A binder at this site on the (d)CMP kinase from Frisingicoccus sp. must cover a largely helical surface where greasy and aromatic side chains lie among charged ones. The chemical problem is to bury the former without stranding the latter away from water or a partner.

Target sequence: MIITIDGYSCQGKSYVGRALAEEMGLEFLATGRLVRYVAFLFNQLQDGISDTEVLLQKAVEIMKSTAVCDIVNCEYLETEETERTLKITSEYPFVFEQVVRVIRAYAADRDIVLDGRFTFNIFPHAHRSYYFRSSVQRRASLEVSSKNMSYDEALRYIAFRDSFEKQYDLPERVQIIDLAPDIRAGDLIQYLKNDIRNEG

Starting binder, a nanobody: QVQLVESGGGLVQAGGSLRLSCAASGSIRGINLMGWYRQAPGKQRELVAAIDSNGDTYYADSVKGRFTISRDNAKNTVYLQMNSLKPGDTAVYYCNLERMGELLTLEYWGQGTQVTVSS

Here is the predicted structure of the unmutated complex.
Amino acid sequence: MIITIDGYSCQGKSYVGRALAEEMGLEFLATGRLVRYVAFLFNQLQDGISDTEVLLQKAVEIMKSTAVCDIVNCEYLETEETERTLKITSEYPFVFEQVVRVIRAYAADRDIVLDGRFTFNIFPHAHRSYYFRSSVQRRASLEVSSKNMSYDEALRYIAFRDSFEKQYDLPERVQIIDLAPDIRAGDLIQYLKNDIRNEG
Amino acid sequence: QVQLVESGGGLVQAGGSLRLSCAASGSIRGINLMGWYRQAPGKQRELVAAIDSNGDTYYADSVKGRFTISRDNAKNTVYLQMNSLKPGDTAVYYCNLERMGELLTLEYWGQGTQVTVSS
């Protein structure tokens, strides 16, 4: 059984995905941590003289030979240094392609919840695919704060962003979950469990 | 590595016009969003205008009708035509690029260009 949970980075998504997996006896993978691990390895391999692509190839080979549980438990994936390096790794499509291959191989024989952005594309035959989206109110409040705009401006910006993001062509099989501002993680987990079990 | 280079800032009298340009160097792949932010001294940076890779636009209320954002996808360049400038438009203007990847969203900033509007 494969379940995908995707969406824009919103508070609590990975927590809900992990808790859902635990309550249903499924494994859990935060897929973004694999790309971060490649960036982390790239930084460790820096020698000041080697070509960027060569170092990324070496980092990818090490990632491919590393147990996935060790990758996802690495403590240094959330650093500012790693964030800066992600801009470099994103310019080399082979990095993403190899990460996707590792994800597919890992999930092939497992009952698993996958947390990411567009993992529903990696697993088009997942038992369930969910796309988490924060409420318009919460998203608007974040835009007011981060972009110094009025609430009405934030609503227009959100409409602009949502129209733009539809270019990802969310398939009909992907269920959009609009998170109410006051939603409790426990209630959401229970809803997902019931949805997964009722159509199985 | 993507680098953003702004140009076109300067000193102008109120009621005047300026055109800002921002060229993105390096490989830009996939769906992206370009825009302009501005920051006056002692104030928080604010979004002025944005344009996506399809040409759809957003404008802050303070500049709507006066500023026009446009882009040239072949050159990976975004422009901001600023008309009817006011002293309150005085700020450092920053170019921004947001790239939508399958696992990550990445954000890039230019160094900024000064716009000063004298009364």

All structures and binding changes here are computed, not measured in the lab. Numbering runs sequentially along each chain, without an antibody scheme. Each step mutates the template, the best binder so far, at several positions, so no mutation can take sole credit or blame.

## Step 1

Which binds more strongly, the template or a variant with S to Y at position 53, Y to W at 58, L to V at 103 and L to R at 106?

The template, by a wide predicted margin. Its Y58 in CDR2 lies against target M149, R156, Y157 and F160, while L103 in CDR3 touches target V35 and F96. Larger rings might crowd CDR2, but the variant has no reliable pose to check.

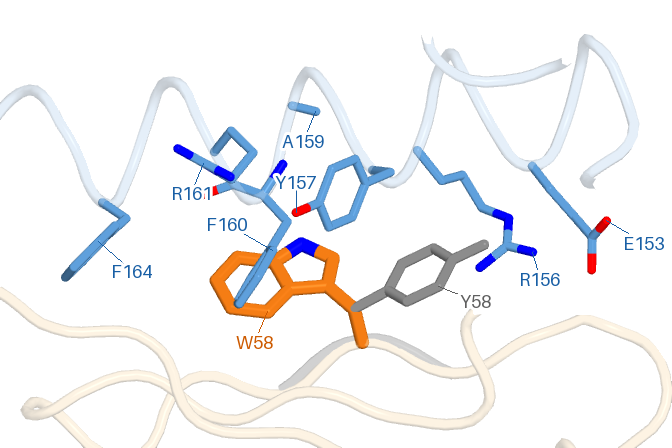
Y to W at binder position 58, overlaid on the earlier pose near target R156, Y157 and F160, with the old side chain gray, the new orange and target residues blue. Only one of the repeated predictions is pictured each time, with dashes for its possible hydrogen bonds; the discussion ignores those that don't recur across predictions.

## Step 2

Would I to K at position 31, I to P at 51, R to N at 99 and Y to V at 108 set the binder back?

Yes, predicted binding worsens sharply, with no dependable pose. Lysine may suit CDR1 poorly where I31 meets target F164, Q167 and Y168, and proline could distort the strand entering CDR2.

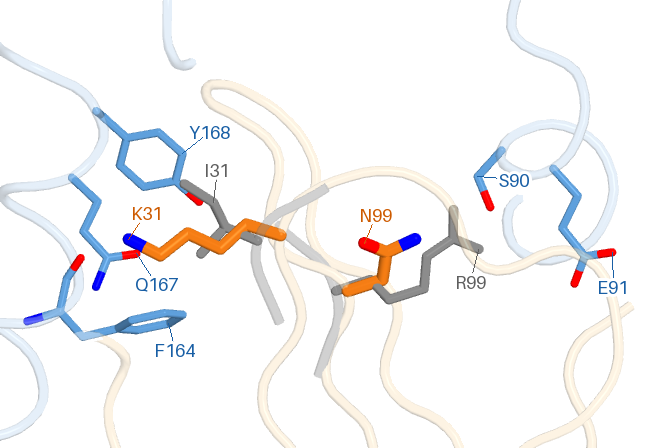
I to K at 31 and R to N at 99, overlaid on the earlier pose near target S90, E91, F164 and Y168.

## Step 3

Do I to P at position 31, M to Y at 100 and G to L at 101 improve binding?

Yes, predicted binding goes up, and this becomes the template. In CDR3, M100 touches only target F164; Y100 also reaches target Y8 and F118 and hydrogen-bonds to R161. A ring with a polar tip plausibly suits these mixed surroundings. The binder's P31 retains target F164 and Y168, and L101 makes little contact.

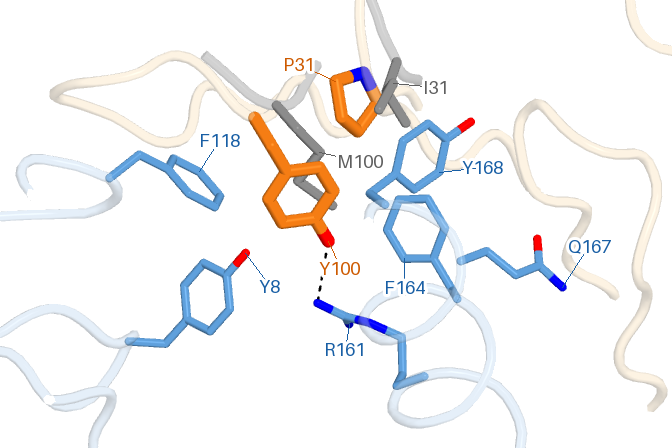
M to Y at 100 and I to P at 31, with target Y8, F118, R161, F164 and Y168.

## Step 4

How does a variant with N to P at position 32, Y to E at 100 and L to H at 101 rank against the template?

The template is predicted to bind more strongly. The binder's E100 hydrogen-bonds to target Y8 but gives up F118, F164 and R161. H101 gains target S90 and F96, apparently too little to offset the missing ring.

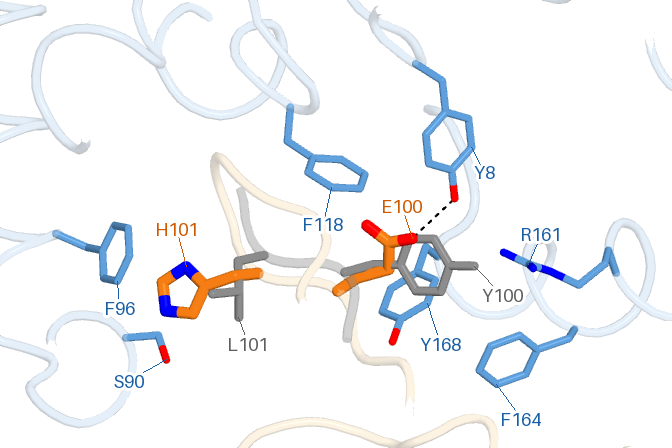
Y to E at 100 and L to H at 101, with target Y8, S90, F96, R161 and F164.

## Step 5

Would L to F at position 33, D to Y at 52, D to N at 56 and T to V at 57 be a setback?

Yes, a large predicted one. The binder's Y52 and N56 add hydrogen bonds to target R161 and S163, but F33 loses target F160 and F164. Framework hydrogen bonds to target S145 and K147 also vanish, suggesting that the added bulk shifts the binder.

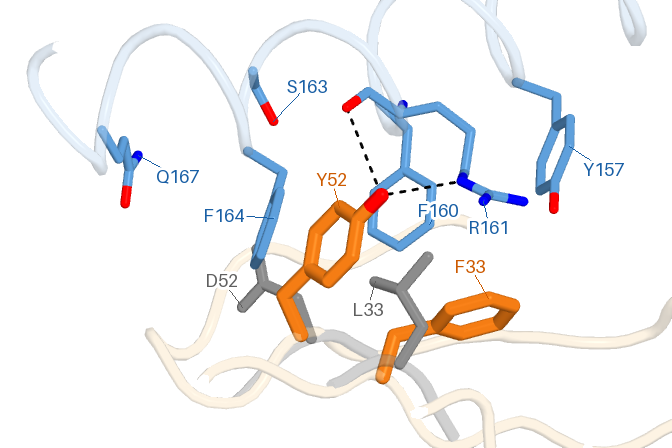
D to Y at 52 and L to F at 33, with target F160, R161 and F164.

## Step 6

Do L to F at position 33, D to N at 52, N to D at 54 and L to S at 103 strengthen binding?

No, it is predicted to weaken. This time F33 keeps leucine's contacts, but D54 loses the hydrogen bond to target Q167. Small, polar S103 largely vacates the greasy patch of target V35, F96, V99 and I103, a likely cost.

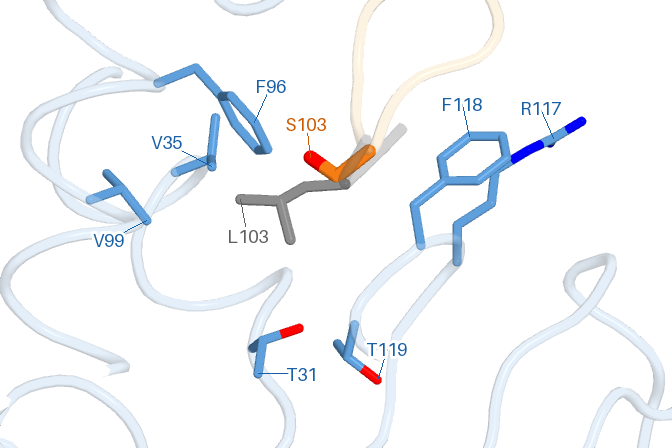
L to S at 103, with target V35, F96 and V99.

## Step 7

Which binds more strongly, the template or a variant with R to W at position 29, N to G at 54 and Y to F at 58?

Neither; they look equivalent in the prediction, and the template stays. W29 in CDR1 meets target P93 and F96 and hydrogen-bonds to the S90 backbone, while F58 adds target M149. Losing the binder's N54 bond to target Q167 and its R99 salt bridge to target E91 may cancel those gains.

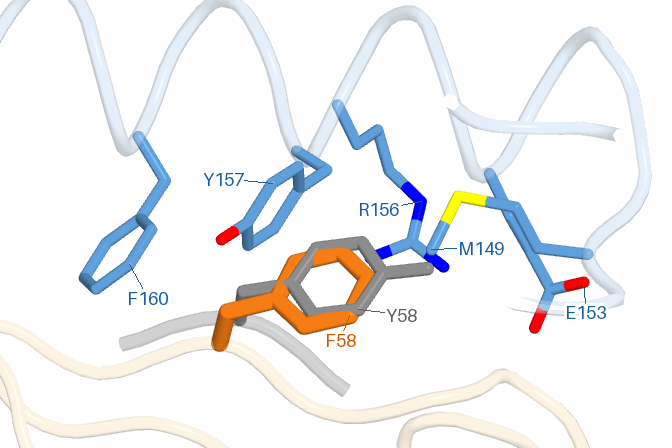
Y to F at 58, with target M149, R156, Y157 and F160.

## Step 8

Would L to V at position 33, D to V at 56, Y to D at 58 and R to K at 99 hurt binding?

Yes, predicted binding falls steeply, and no trustworthy pose emerges. Aspartate would put a charge where the binder's ring covers target Y157 and F160, and valine may be too short at 33.

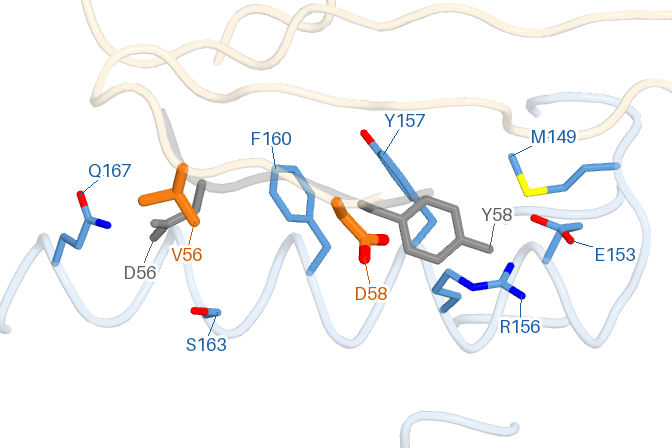
Y to D at 58 and D to V at 56, with target R156, Y157, F160 and S163.

## Step 9

Do Y to F at position 58, E to P at 102, L to I at 104 and Y to W at 108 improve binding?

Yes, predicted binding rises, giving a new template. F58 again adds target M149, and W108 keeps target K87. P102 trades a backbone hydrogen bond with target F118 for contact with F96, which I104 also reaches. Since F58 brings no net gain in step 7, the nonpolar cover from CDR3 may matter more.

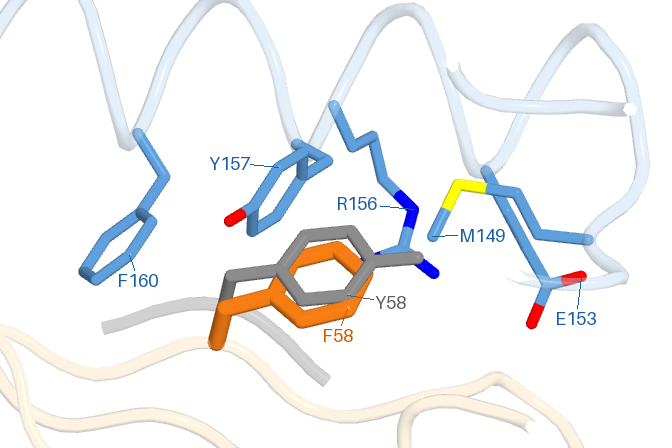
Y to F at 58, with target M149, R156, Y157 and F160.

## Step 10

How does a variant with T to I at position 57, F to L at 58, E to F at 98 and L to D at 103 rank against the template?

The template is far stronger in the prediction; the variant has no credible pose. The mutations remove the binder's E98 salt bridge to target R161, take the ring from 58 and put a charge where L103 meets target V99 and I103. Any could be costly.

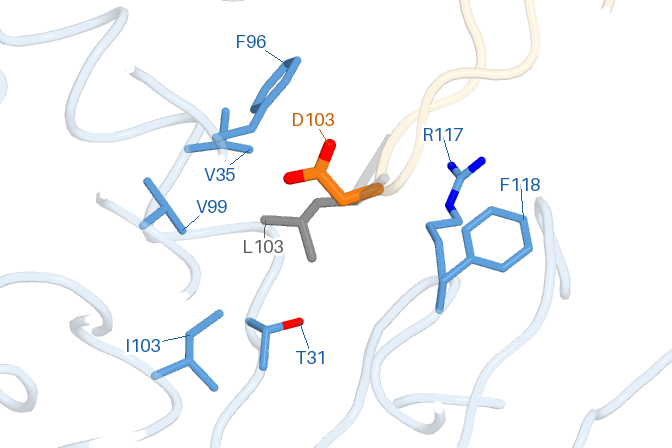
L to D at 103, with target V35, F96, V99 and I103.

## Step 11

Would N to S at position 54, Y to G at 100, L to T at 103 and W to S at 108 be a step backward?

Yes, predicted binding worsens. The binder's S54 hydrogen-bonds to target Q167, but G100, T103 and S108 make no lasting contact. One polar link seems poor payment for three large side chains.

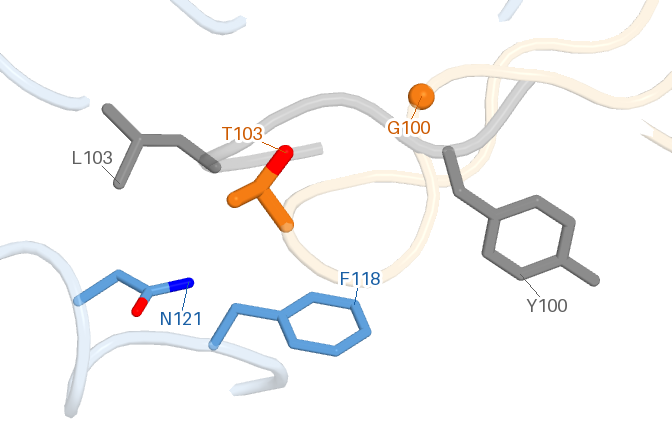
L to T at 103 and Y to G at 100, with the old binder overlaid on the new pose near target F118 and N121.

## Step 12

Do L to M at position 33, S to G at 53, F to Y at 58 and W to P at 108 strengthen binding?

No, it is predicted to be much worse, with no reliable pose. Earlier templates tolerate Y58, so suspicion falls elsewhere, perhaps on proline replacing the ring against target K87.

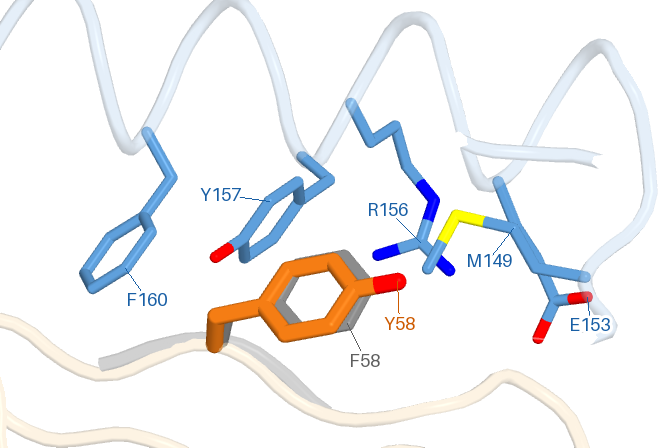
F to Y at 58, overlaid on the earlier pose near target M149, R156, Y157 and F160.

## Step 13

Which binds more strongly, the template or a variant with R to W at position 29, R to L at 99 and E to D at 107?

The variant is predicted to be stronger and becomes the template. Where R29 has no stable contact, W29 covers target P93 and F96 and hydrogen-bonds to the S90 backbone, as in step 7. Its broad ring plausibly helps. The binder's L99 gives up a hydrogen bond to target S90, while D107 keeps the backbone bond to target K87.

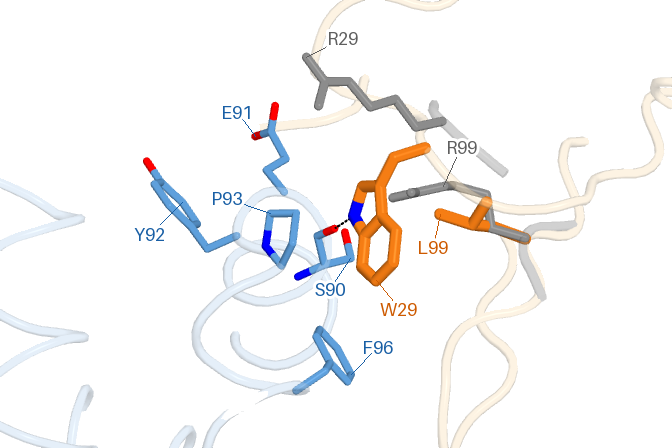
R to W at 29 and R to L at 99, with target S90, E91, P93 and F96.

## Step 14

Would P to R at position 31, L to G at 33 and W to I at 108 set the binder back?

Yes, predicted binding drops sharply. R31 gains a salt bridge to target D169 but leaves Y168. G33 nearly abandons target F160, R161 and F164, and I108 loses target K87. The lost packing probably outweighs the new charge pair.

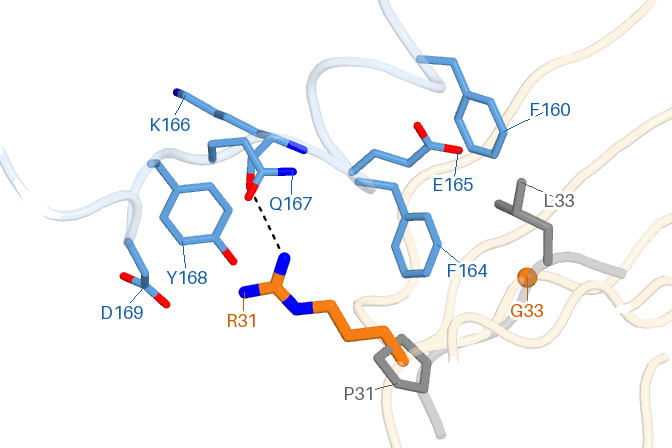
P to R at 31 and L to G at 33, with target F160, F164, Y168 and D169.

## Step 15

Do G to K at position 26, P to L at 31, F to Y at 58 and L to P at 106 improve binding?

No, it is predicted to be far worse. K26 forms a salt bridge with target E91, but the binder's S27 loses E91 and W29 loses target F96. Y58 drops target M149, L31 keeps its partners, and P106 swaps target L86 for S90. These shifts do not clearly explain so large a fall.

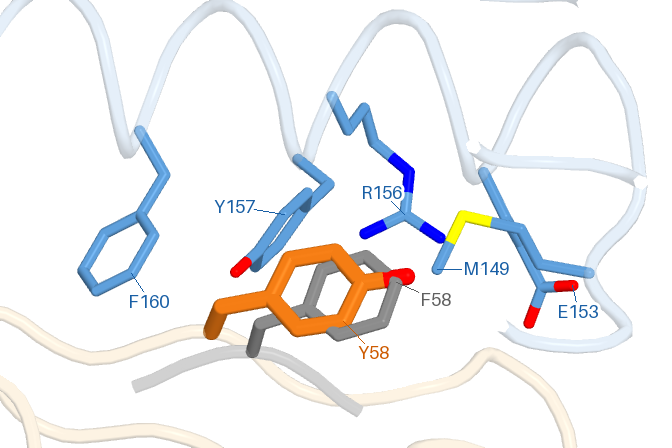
F to Y at 58, with target M149, R156, Y157 and F160.

## What the predictions favor

The best design carries the mutations of steps 3, 9 and 13. It is predicted to bind far better than the start, with a confidently modelled interface.

Final sequence: QVQLVESGGGLVQAGGSLRLSCAASGSIWGPNLMGWYRQAPGKQRELVAAIDSNGDTFYADSVKGRFTISRDNAKNTVYLQMNSLKPGDTAVYYCNLELYLPLITLDWWGQGTQVTVSS

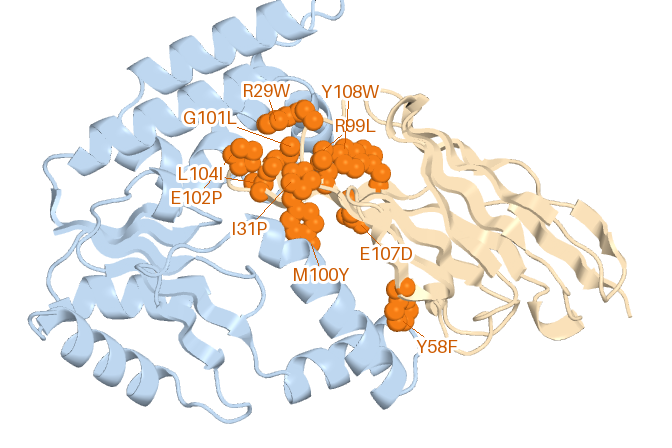
The final complex, with the target pale blue, the binder pale orange and side chains that differ from the start as orange spheres.

The predictions favor nonpolar cover on two target regions. Along the helix bearing target Y157, F160 and F164, the binder does well with compact proline at 31, leucine at 33, an aromatic ring at 58 and tyrosine at 100. Around target F96, it uses W29, L101, P102 and I104, with L103 reaching target V35 and I103. A ring at 108 rests on target K87.

Polar links worth preserving join binder E98 and Y100 to target R161, D61 to target R156, and the framework to the backbone of target S145 and K147.

The combinations tested argue against small or polar side chains at 103, shrinking 33, removing rings at 58, 100 or 108, and adding charge at 31. A new salt bridge or hydrogen bond is not expected to make up for lost packing on this target.